# A nanobody on the strands and loops of a DUF2171 protein

The covered surface was a patch of beta strands and adjoining loops, with both hydrophobic and charged side chains, on a DUF2171 domain-containing protein from Sphingomonadaceae. The binder was a nanobody. All structures and binding effects here were computed, and none was measured.

Target sequence: MSIATINLGDRVRDKITGVEGIVIGITDWLTACRHIGVKREGVDKDGKPWEMMWFDEPNVTVIQPGVYAPAQPDPATGLKAGGPIPNGR

Starting nanobody: QVQLVESGGGLVQAGGTLKLSCAASGSISSFFWMAWYRQAPGKQRELVASITITDSTYYADSVKGRFTISKDNAENTLYLRMNSLKPEDTAVYYCKALGLRGYREIDYWGQGTQVTVSS

In silico complex, binder last:
Amino acid sequence: MSIATINLGDRVRDKITGVEGIVIGITDWLTACRHIGVKREGVDKDGKPWEMMWFDEPNVTVIQPGVYAPAQPDPATGLKAGGPIPNGR
Amino acid sequence: QVQLVESGGGLVQAGGTLKLSCAASGSISSFFWMAWYRQAPGKQRELVASITITDSTYYADSVKGRFTISKDNAENTLYLRMNSLKPEDTAVYYCKALGLRGYREIDYWGQGTQVTVSS
């Protein structure tokens, strides 16, 4: 059985937790499976965005490919939106 | 890197209307979430309204039915239309956006715009 390729911007579901969202990150590890960073769509009951969650690639299924396009360089600065992030809110 | 700059604040009589703008120096189409917050003197900053990349909206109960959040991806601008303004709406209004960079989340804040509603 082949594993469908998971790409940034896909809508996916983690079959262990049932969480659905958009793939915003994919991390390769030397000695572990790939991790899939998922941002749930919508907001919680207080209007706040859901926190990003990370799942093991084998447990993640693509629901709909290409829902959200990957970030593109800003024409004015040549930088992608969202660059390296200091930890803060 | 994105800068957010609010405008459209000012003095208005109760019952009046204002439209706030938050201009981004970069594309807003990559933000999963943008919001307006406000802070009245002596109070904590509170969420007023938010909008997601898929246009889902949220409003605090105190503004529901009077305020409308929207965004224009082509103009890279977030808006807040405030109708039926009350003295209680007097505050500094801040724009916020949540940036997503790989596995990290980053908050961008504007410097704020003053809204004053006279009775």
């Amino acid at each position: 059985m082949s594993i469908a390729t998971i790409n940034l911007g896909d809508r996916v579901r983690d079959k262990i937790t049932g969480v659905e969202g958009i793939v915003i990150g994919i991390t390769d590890w030397l000695t572990a499976c790939r991790h899939i960073g998922v941002k749930r769509e919508g907001v919680d009951k207080d209007g706040k965005p859901w926190e990003m969650m990370w799942f093991d690639e084998p447990n993640v299924t693509v629901i709909q490919p290409g829902v959200y396009a990957p970030a593109q360089p800003d024409p004015a600065t040549g930088l992608k939106a969202g660059g390296p992030i200091p930890n803060g809110r | 890197q994105v800068q957010l700059v609010e405008s459209g604040g000012g003095l208005v009589q109760a019952g009046g209307t204002l439209k706030l703008s938050c201009a981004a120096s970069g594309s807003i189409s990559s933000f999963f979430w943008m919001a307006w917050y406000r802070q009245a003197p002596g109070k904590q900053r509170e969420l007023v309204a938010s909008i997601t990349i898929t246009d889902s909206t949220y409003y605090a109960d105190s503004v529901k039915g009077r305020f409308t959040i929207s965004k224009d991806n082509a103009e890279n601008t977030l808006y807040l239309r405030m109708n039926s303004l009350k003295p209680e709406d007097t505050a500094v209004y801040y724009c916020k956006a949540l940036g997503l960079r790989g596995y990290r989340e980053i908050d961008y804040w504007g410097q704020g715009t003053q809204v004053t509603v006279s009775s």

Numbering runs sequentially along each chain, with no antibody scheme. At the start, the binder's CDR1 and CDR2 loops met the target around Gly47, Pro49 and Tyr68, while Glu105 in CDR3 formed a salt bridge with target Lys39. Each trial was built on the current lead, the best design up to that point, and compared with it.

## The Gly47 loop and the strands beside it

Trial 1 put tryptophan in place of binder Tyr58, which lay against target Asp46 and Gly47, and arginine in place of Gly102, which grazed target Ile24. Predicted engagement of the target persisted about unchanged, and neither mutation was kept. In a shifted pose, Trp58 added contact with Val43 and a hydrogen bond to the Lys45 backbone, while Arg102 found no lasting partner. The two effects may have been small or may have cancelled.

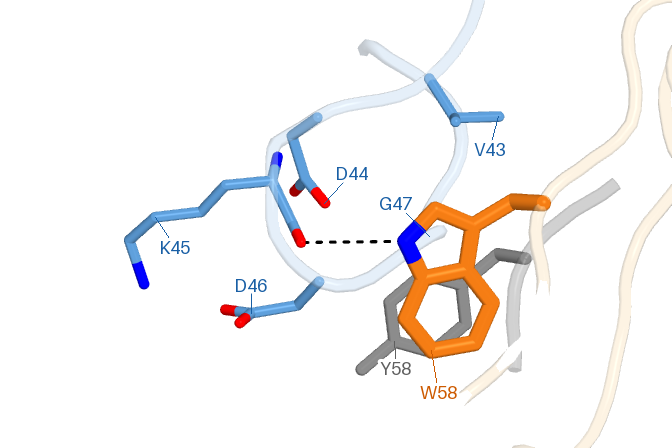
Tryptophan in place of Tyr58 near target Val43 to Gly47, with the old side chain gray, the new one orange and target residues blue. Here and below, any dashes link polar atoms that lie close in one sampled model; the text follows the consensus of the predictions, so the two can differ.

Trial 2 placed leucine at CDR1 Trp33, which hydrogen-bonded to the target's Gly47 backbone and rested on Pro49. This left modelled affinity much as it was, and the lead stayed. The nanobody docked differently, with Leu33 against Gly42, so the new arrangement may have compensated for the lost ring.

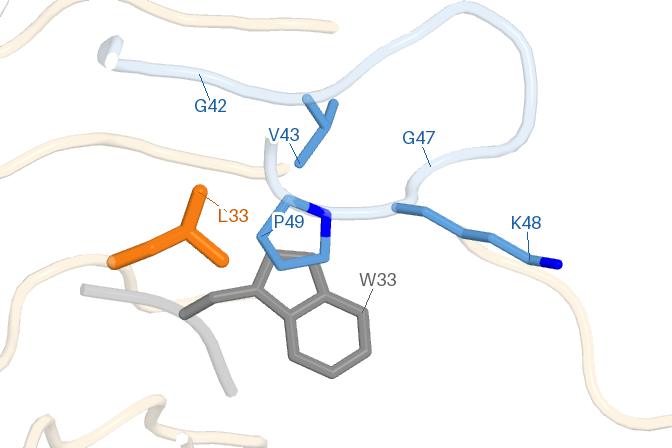
Leucine in place of Trp33, with target Gly42, Gly47 and Pro49.

Trial 3 combined tyrosine in place of binder Phe31, which had no regular partner, with isoleucine in place of Leu100, which touched target Ile24. From what the model said, the pair likely had no effect on binding, and it was set aside. Tyr31 stayed free and Ile100 still met Ile24, as might be expected of such conservative exchanges.

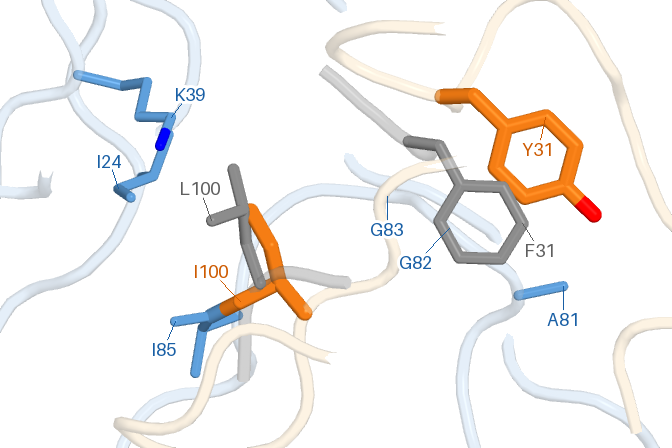
Tyrosine at 31 and isoleucine at 100, with target Ile24, Lys39 and Gly83.

## Around target Lys39 and Tyr68

In trial 4, leucine replaced binder Phe32, whose ring lay on target Ile24 and Lys39. The variant's computed affinity seemed the same as the current lead's, so phenylalanine remained. Leu32 kept Lys39 and traded Ile24 for Tyr68, suggesting that a smaller hydrophobic side chain could serve here.

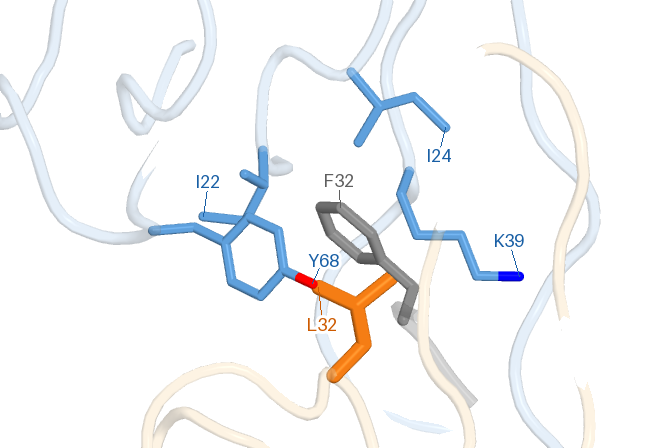
Leucine in place of Phe32, with target Ile24, Lys39 and Tyr68.

Trial 5 put tyrosine in place of CDR2 Ile53, a neighbour of target Tyr68. The prediction marked it as affinity-enhancing, and it became the current lead. As the pose adjusted, Tyr53 kept Tyr68, reached Ile22, Glu41 and Val67, and hydrogen-bonded to Glu41. A long ring with a polar tip probably suited this hydrophobic patch with an acid at its edge.

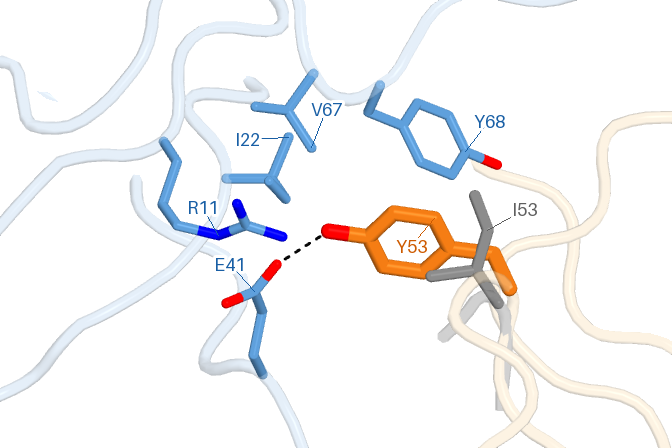
Tyrosine in place of Ile53, with target Ile22, Glu41, Val67 and Tyr68.

## The near end of CDR1

Trial 6 introduced valine in place of binder Ile28, which brushed target Ala71, and leucine in place of Ser29, which had no consistent contact. Predicted engagement waned, and both were dropped. Leu29 settled against Ala81 and Val28 skimmed it, but the nanobody moved and Tyr53 lost its hold on Glu41, possibly a poor exchange.

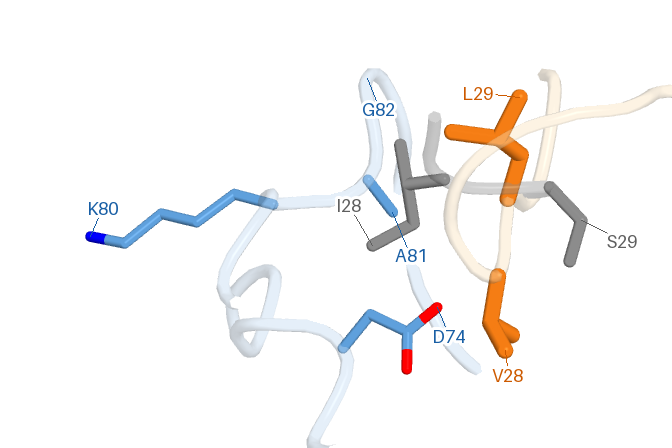
Valine at 28 and leucine at 29 near target Lys80 and Ala81, with the old binder overlaid on the new pose.

Trial 7 tested phenylalanine alone in place of the unengaged Ser29. It weakened modelled affinity and was not kept. The ring found no partner, and Tyr53 again lost packing against target Glu41. Hydrophobic bulk here may have disturbed the neighbouring loops, though the contacts did not show how.

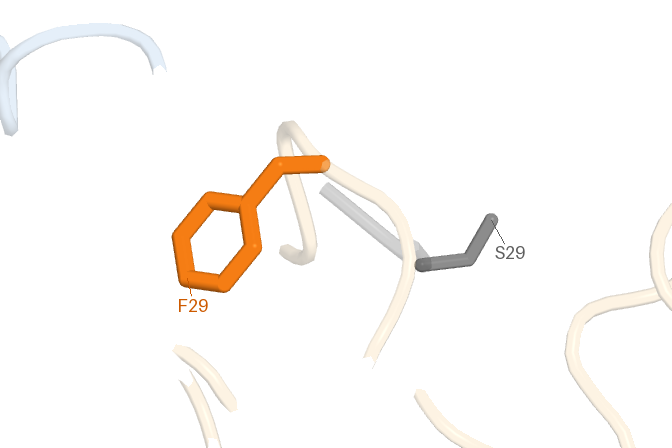
Phenylalanine in place of Ser29, with the old binder overlaid on the new pose and no target residue close enough to draw.

## CDR2 and its neighbours along target Lys39 to Gly47

Trial 8 paired aspartate in place of binder Thr52, which only just reached target Val43, with tryptophan in place of Tyr58, still against Asp46 and Gly47. According to the model, the pair likely enhanced binding, and both entered the current lead. Asp52 lay along Gly42 and Val43 and hydrogen-bonded to the Gly42 backbone, while Trp58 bonded to the Lys45 backbone. Tyr53 exchanged its bond to Glu41 for one to the Lys39 backbone. Gripping the target's exposed main chain plausibly helped, but neither mutation could be credited alone.

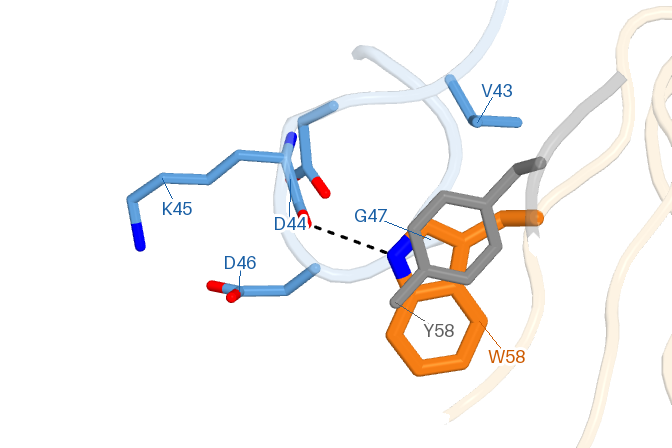
Tryptophan in place of Tyr58, with target Val43, Lys45, Asp46 and Gly47.

Trial 9 put arginine in place of the new Asp52, the partner of target Gly42 and Val43. Predicted affinity was far lower than the current lead's, and aspartate stayed. The model could not place this variant with confidence, so its contacts could not be read. A long, positive side chain may have fitted badly where a short one had approached the backbone.

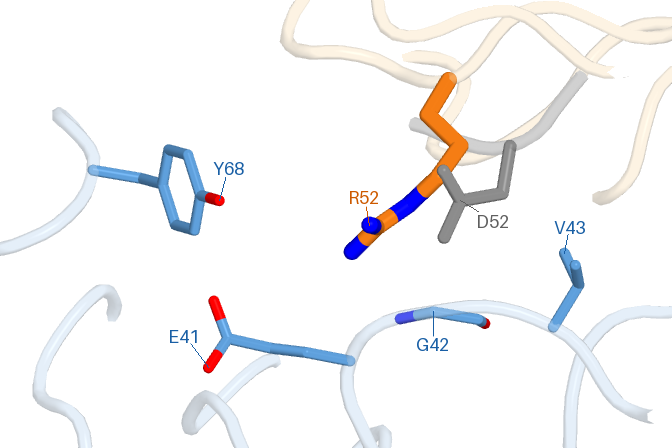
Arginine in place of Asp52, with target Glu41, Gly42 and Val43.

In trial 10, glutamine replaced binder Phe32, which by then touched target Ile24, Lys39 and Pro84. The mutation was computed to be affinity-reducing and was discarded. Gln32 retained only Lys39, and binder Glu105 lost its hydrogen bond to the Met52 backbone. Since leucine had been tolerated in an earlier lead, hydrophobic character seemed to matter more than aromaticity.

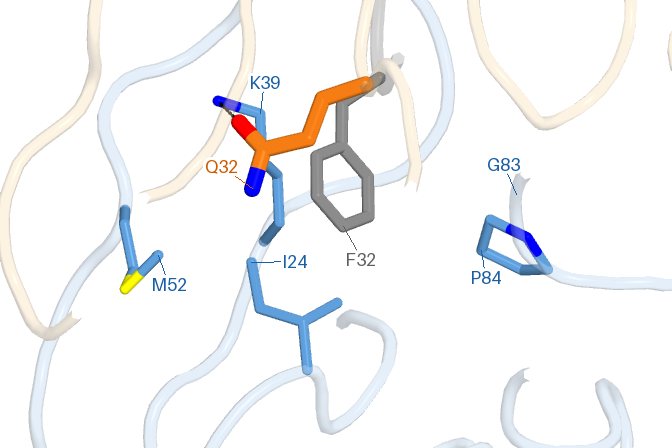
Glutamine in place of Phe32, with target Ile24, Lys39 and Pro84.

Trial 11 combined aspartate in place of binder Ser30, lightly touching target Gly82 and Gly83, with isoleucine in place of Leu100, then against Met52. Predicted engagement fell sharply, and the lead was retained. The Asp30 backbone bonded to Tyr68 and Ile100 met Ile24, but in the altered pose Trp33 lost Gly47 and Lys48. The tolerance of Ile100 in trial 3 cast suspicion on Asp30 without isolating it.

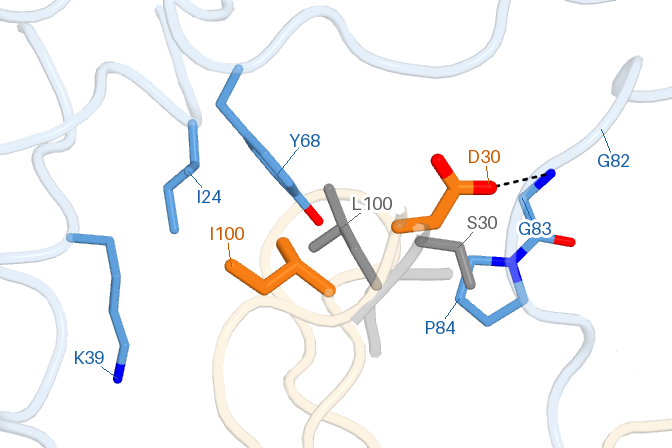
Aspartate at 30 and isoleucine at 100 near target Ile24, Tyr68 and Gly83, with the old binder overlaid on the new pose.

Trial 12 put histidine in place of binder Trp58, which bonded to the target's Lys45 backbone and covered Asp46 and Gly47. This greatly weakened modelled affinity, so tryptophan stayed. His58 touched only Gly47, and binder Trp33 and framework Leu47 both lost target Lys48. The small, more polar ring probably could not cover this loop as tyrosine and tryptophan had.

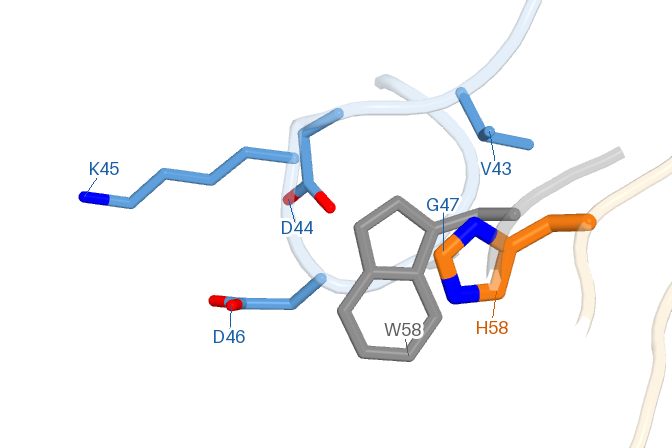
Histidine in place of Trp58, with target Lys45, Asp46 and Gly47.

Trial 13 placed tyrosine at binder Ser30, beside target Gly82 and Gly83, and isoleucine at Asp52, bonded to the Gly42 backbone. By the model's account, the pair likely diminished binding severely, and neither was adopted. Tyr30 reached Ala71, while Ile52 touched Gly42 without the hydrogen bond, which its side chain cannot make. Tyr53 also lost its bond to Lys39. Either bulk at 30 or lost polarity at 52 could have been responsible.

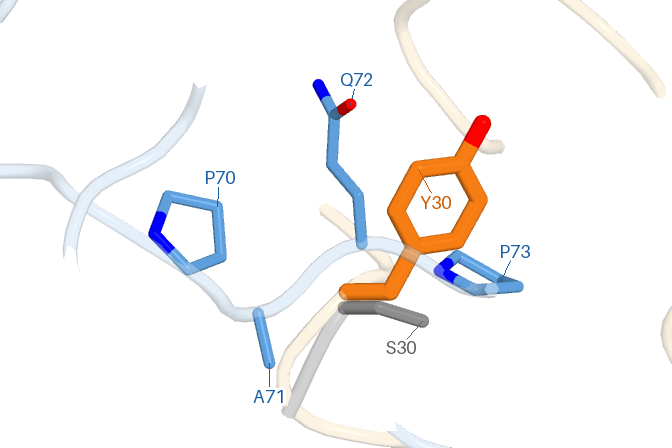
Tyrosine in place of Ser30 near target Pro70 to Pro73, with the old binder overlaid on the new pose.

## CDR3 and the interface margins

Trial 14 put proline in place of CDR3 Gly102, which had no persistent target contact. Its predicted affinity was higher than the current lead's, and it took over as lead. Pro102 merely brushed target Thr27 and Trp54. Elsewhere, binder Thr54 gained Tyr68, Trp58 gained Val43 and Leu100 gained Lys39, while Phe32 and Trp33 gave up some contacts. Proline restricts the backbone, so it may have held CDR3 in a useful shape.

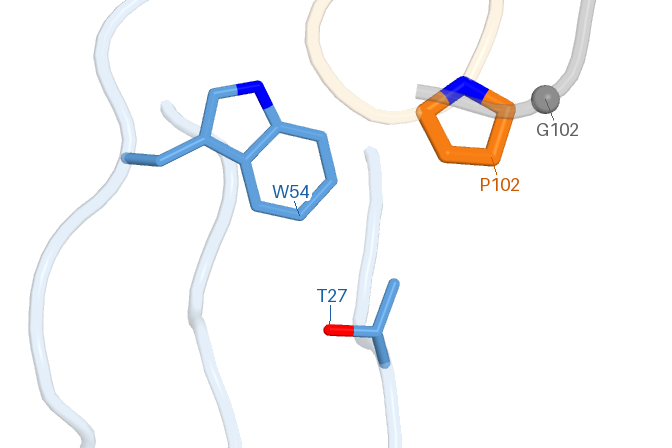
Proline in place of Gly102 near target Thr27 and Trp54, with the old binder overlaid on the new pose.

In trial 15, isoleucine replaced binder Ser30, now clear of the target. The model classed it as affinity-reducing, and serine remained. Ile30 contacted Gly83 and Pro84, and Phe32 and Trp33 recovered their contacts, but Thr54 lost Tyr68, Trp58 lost Val43 and Tyr103 lost packing against His35. The larger side chain may have nudged the binder off more useful contacts.

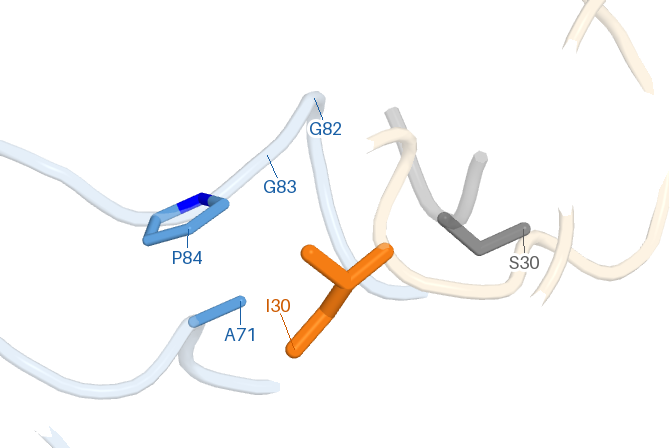
Isoleucine in place of Ser30, with target Gly82, Gly83 and Pro84.

Trial 16 put isoleucine in place of CDR3 Tyr103, which hydrogen-bonded to target Thr27, Trp29 and His35 and nestled against them and Trp54. Predicted engagement dropped steeply, and tyrosine was kept. Ile103 held no stable contact, the binder shifted, and Glu105 lost Met52. This aromatic, partly polar site apparently needed the reach and hydrogen bonding that isoleucine lacks.

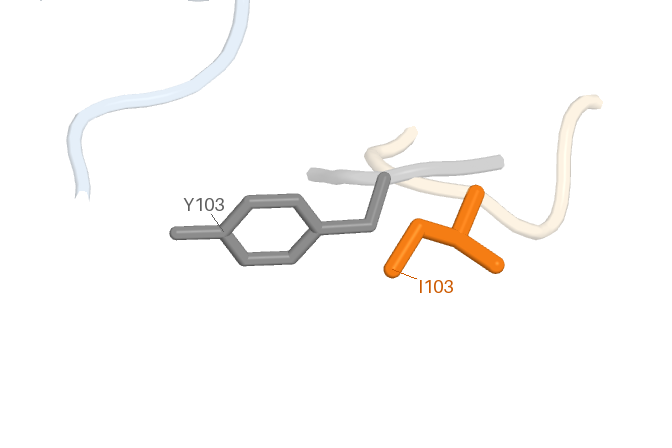
Isoleucine in place of Tyr103, with the old binder overlaid on the new pose and no target residue close enough to draw.

Trial 17 combined isoleucine in place of binder Ser30 with glycine in place of CDR2 Asp55, neither of which regularly touched the target. The pair weakened computed affinity and was not carried forward. Both new residues stayed unengaged, and Trp33, Ser50 and Asp52 actually gained hydrogen bonds to the target backbone, so the contacts did not explain the loss. Ile30 alone had already been unfavorable, leaving glycine's role unclear.

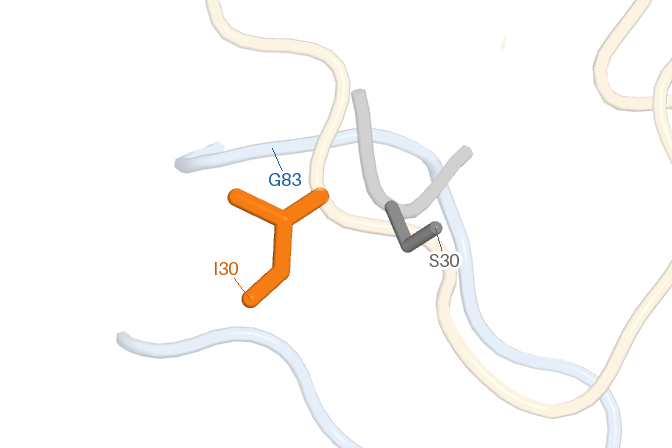
Isoleucine in place of Ser30, with target Gly83.

## What the target wants from a binder

The best design was the lead from trial 14, carrying Asp52, Tyr53, Trp58 and Pro102. It was predicted to bind far better than the starting nanobody, with moderate confidence in its interface.

Final nanobody: QVQLVESGGGLVQAGGTLKLSCAASGSISSFFWMAWYRQAPGKQRELVASIDYTDSTWYADSVKGRFTISKDNAENTLYLRMNSLKPEDTAVYYCKALGLRPYREIDYWGQGTQVTVSS

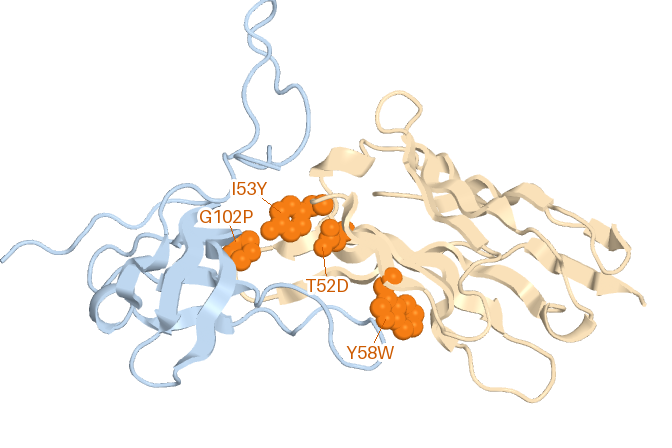
The whole final complex, with the target pale blue, the binder pale orange and side chains that differ from the start as orange spheres.

The predictions favored large aromatic side chains at several binder positions: Tyr103 among target Thr27, Trp29, His35 and Trp54, Trp58 across Val43, Asp46 and Gly47, and Tyr53 against Tyr68. Between them, they favored hydrophobic residues at 32 and 100 near target Lys39, whose salt-bridge partner, binder Glu105, was retained but never varied. Proline was preferred to glycine at 102, probably for loop shape. A short polar residue appeared to suit 52, although Asp52 was never isolated as a gain and its backbone bond did not persist in the final model.

The predictions argued against arginine at 52, histidine at 58, glutamine at 32 and isoleucine at 103. They also favored leaving the small serines at 29 and 30, since every variant that replaced either was predicted to bind worse, even when it made new contacts.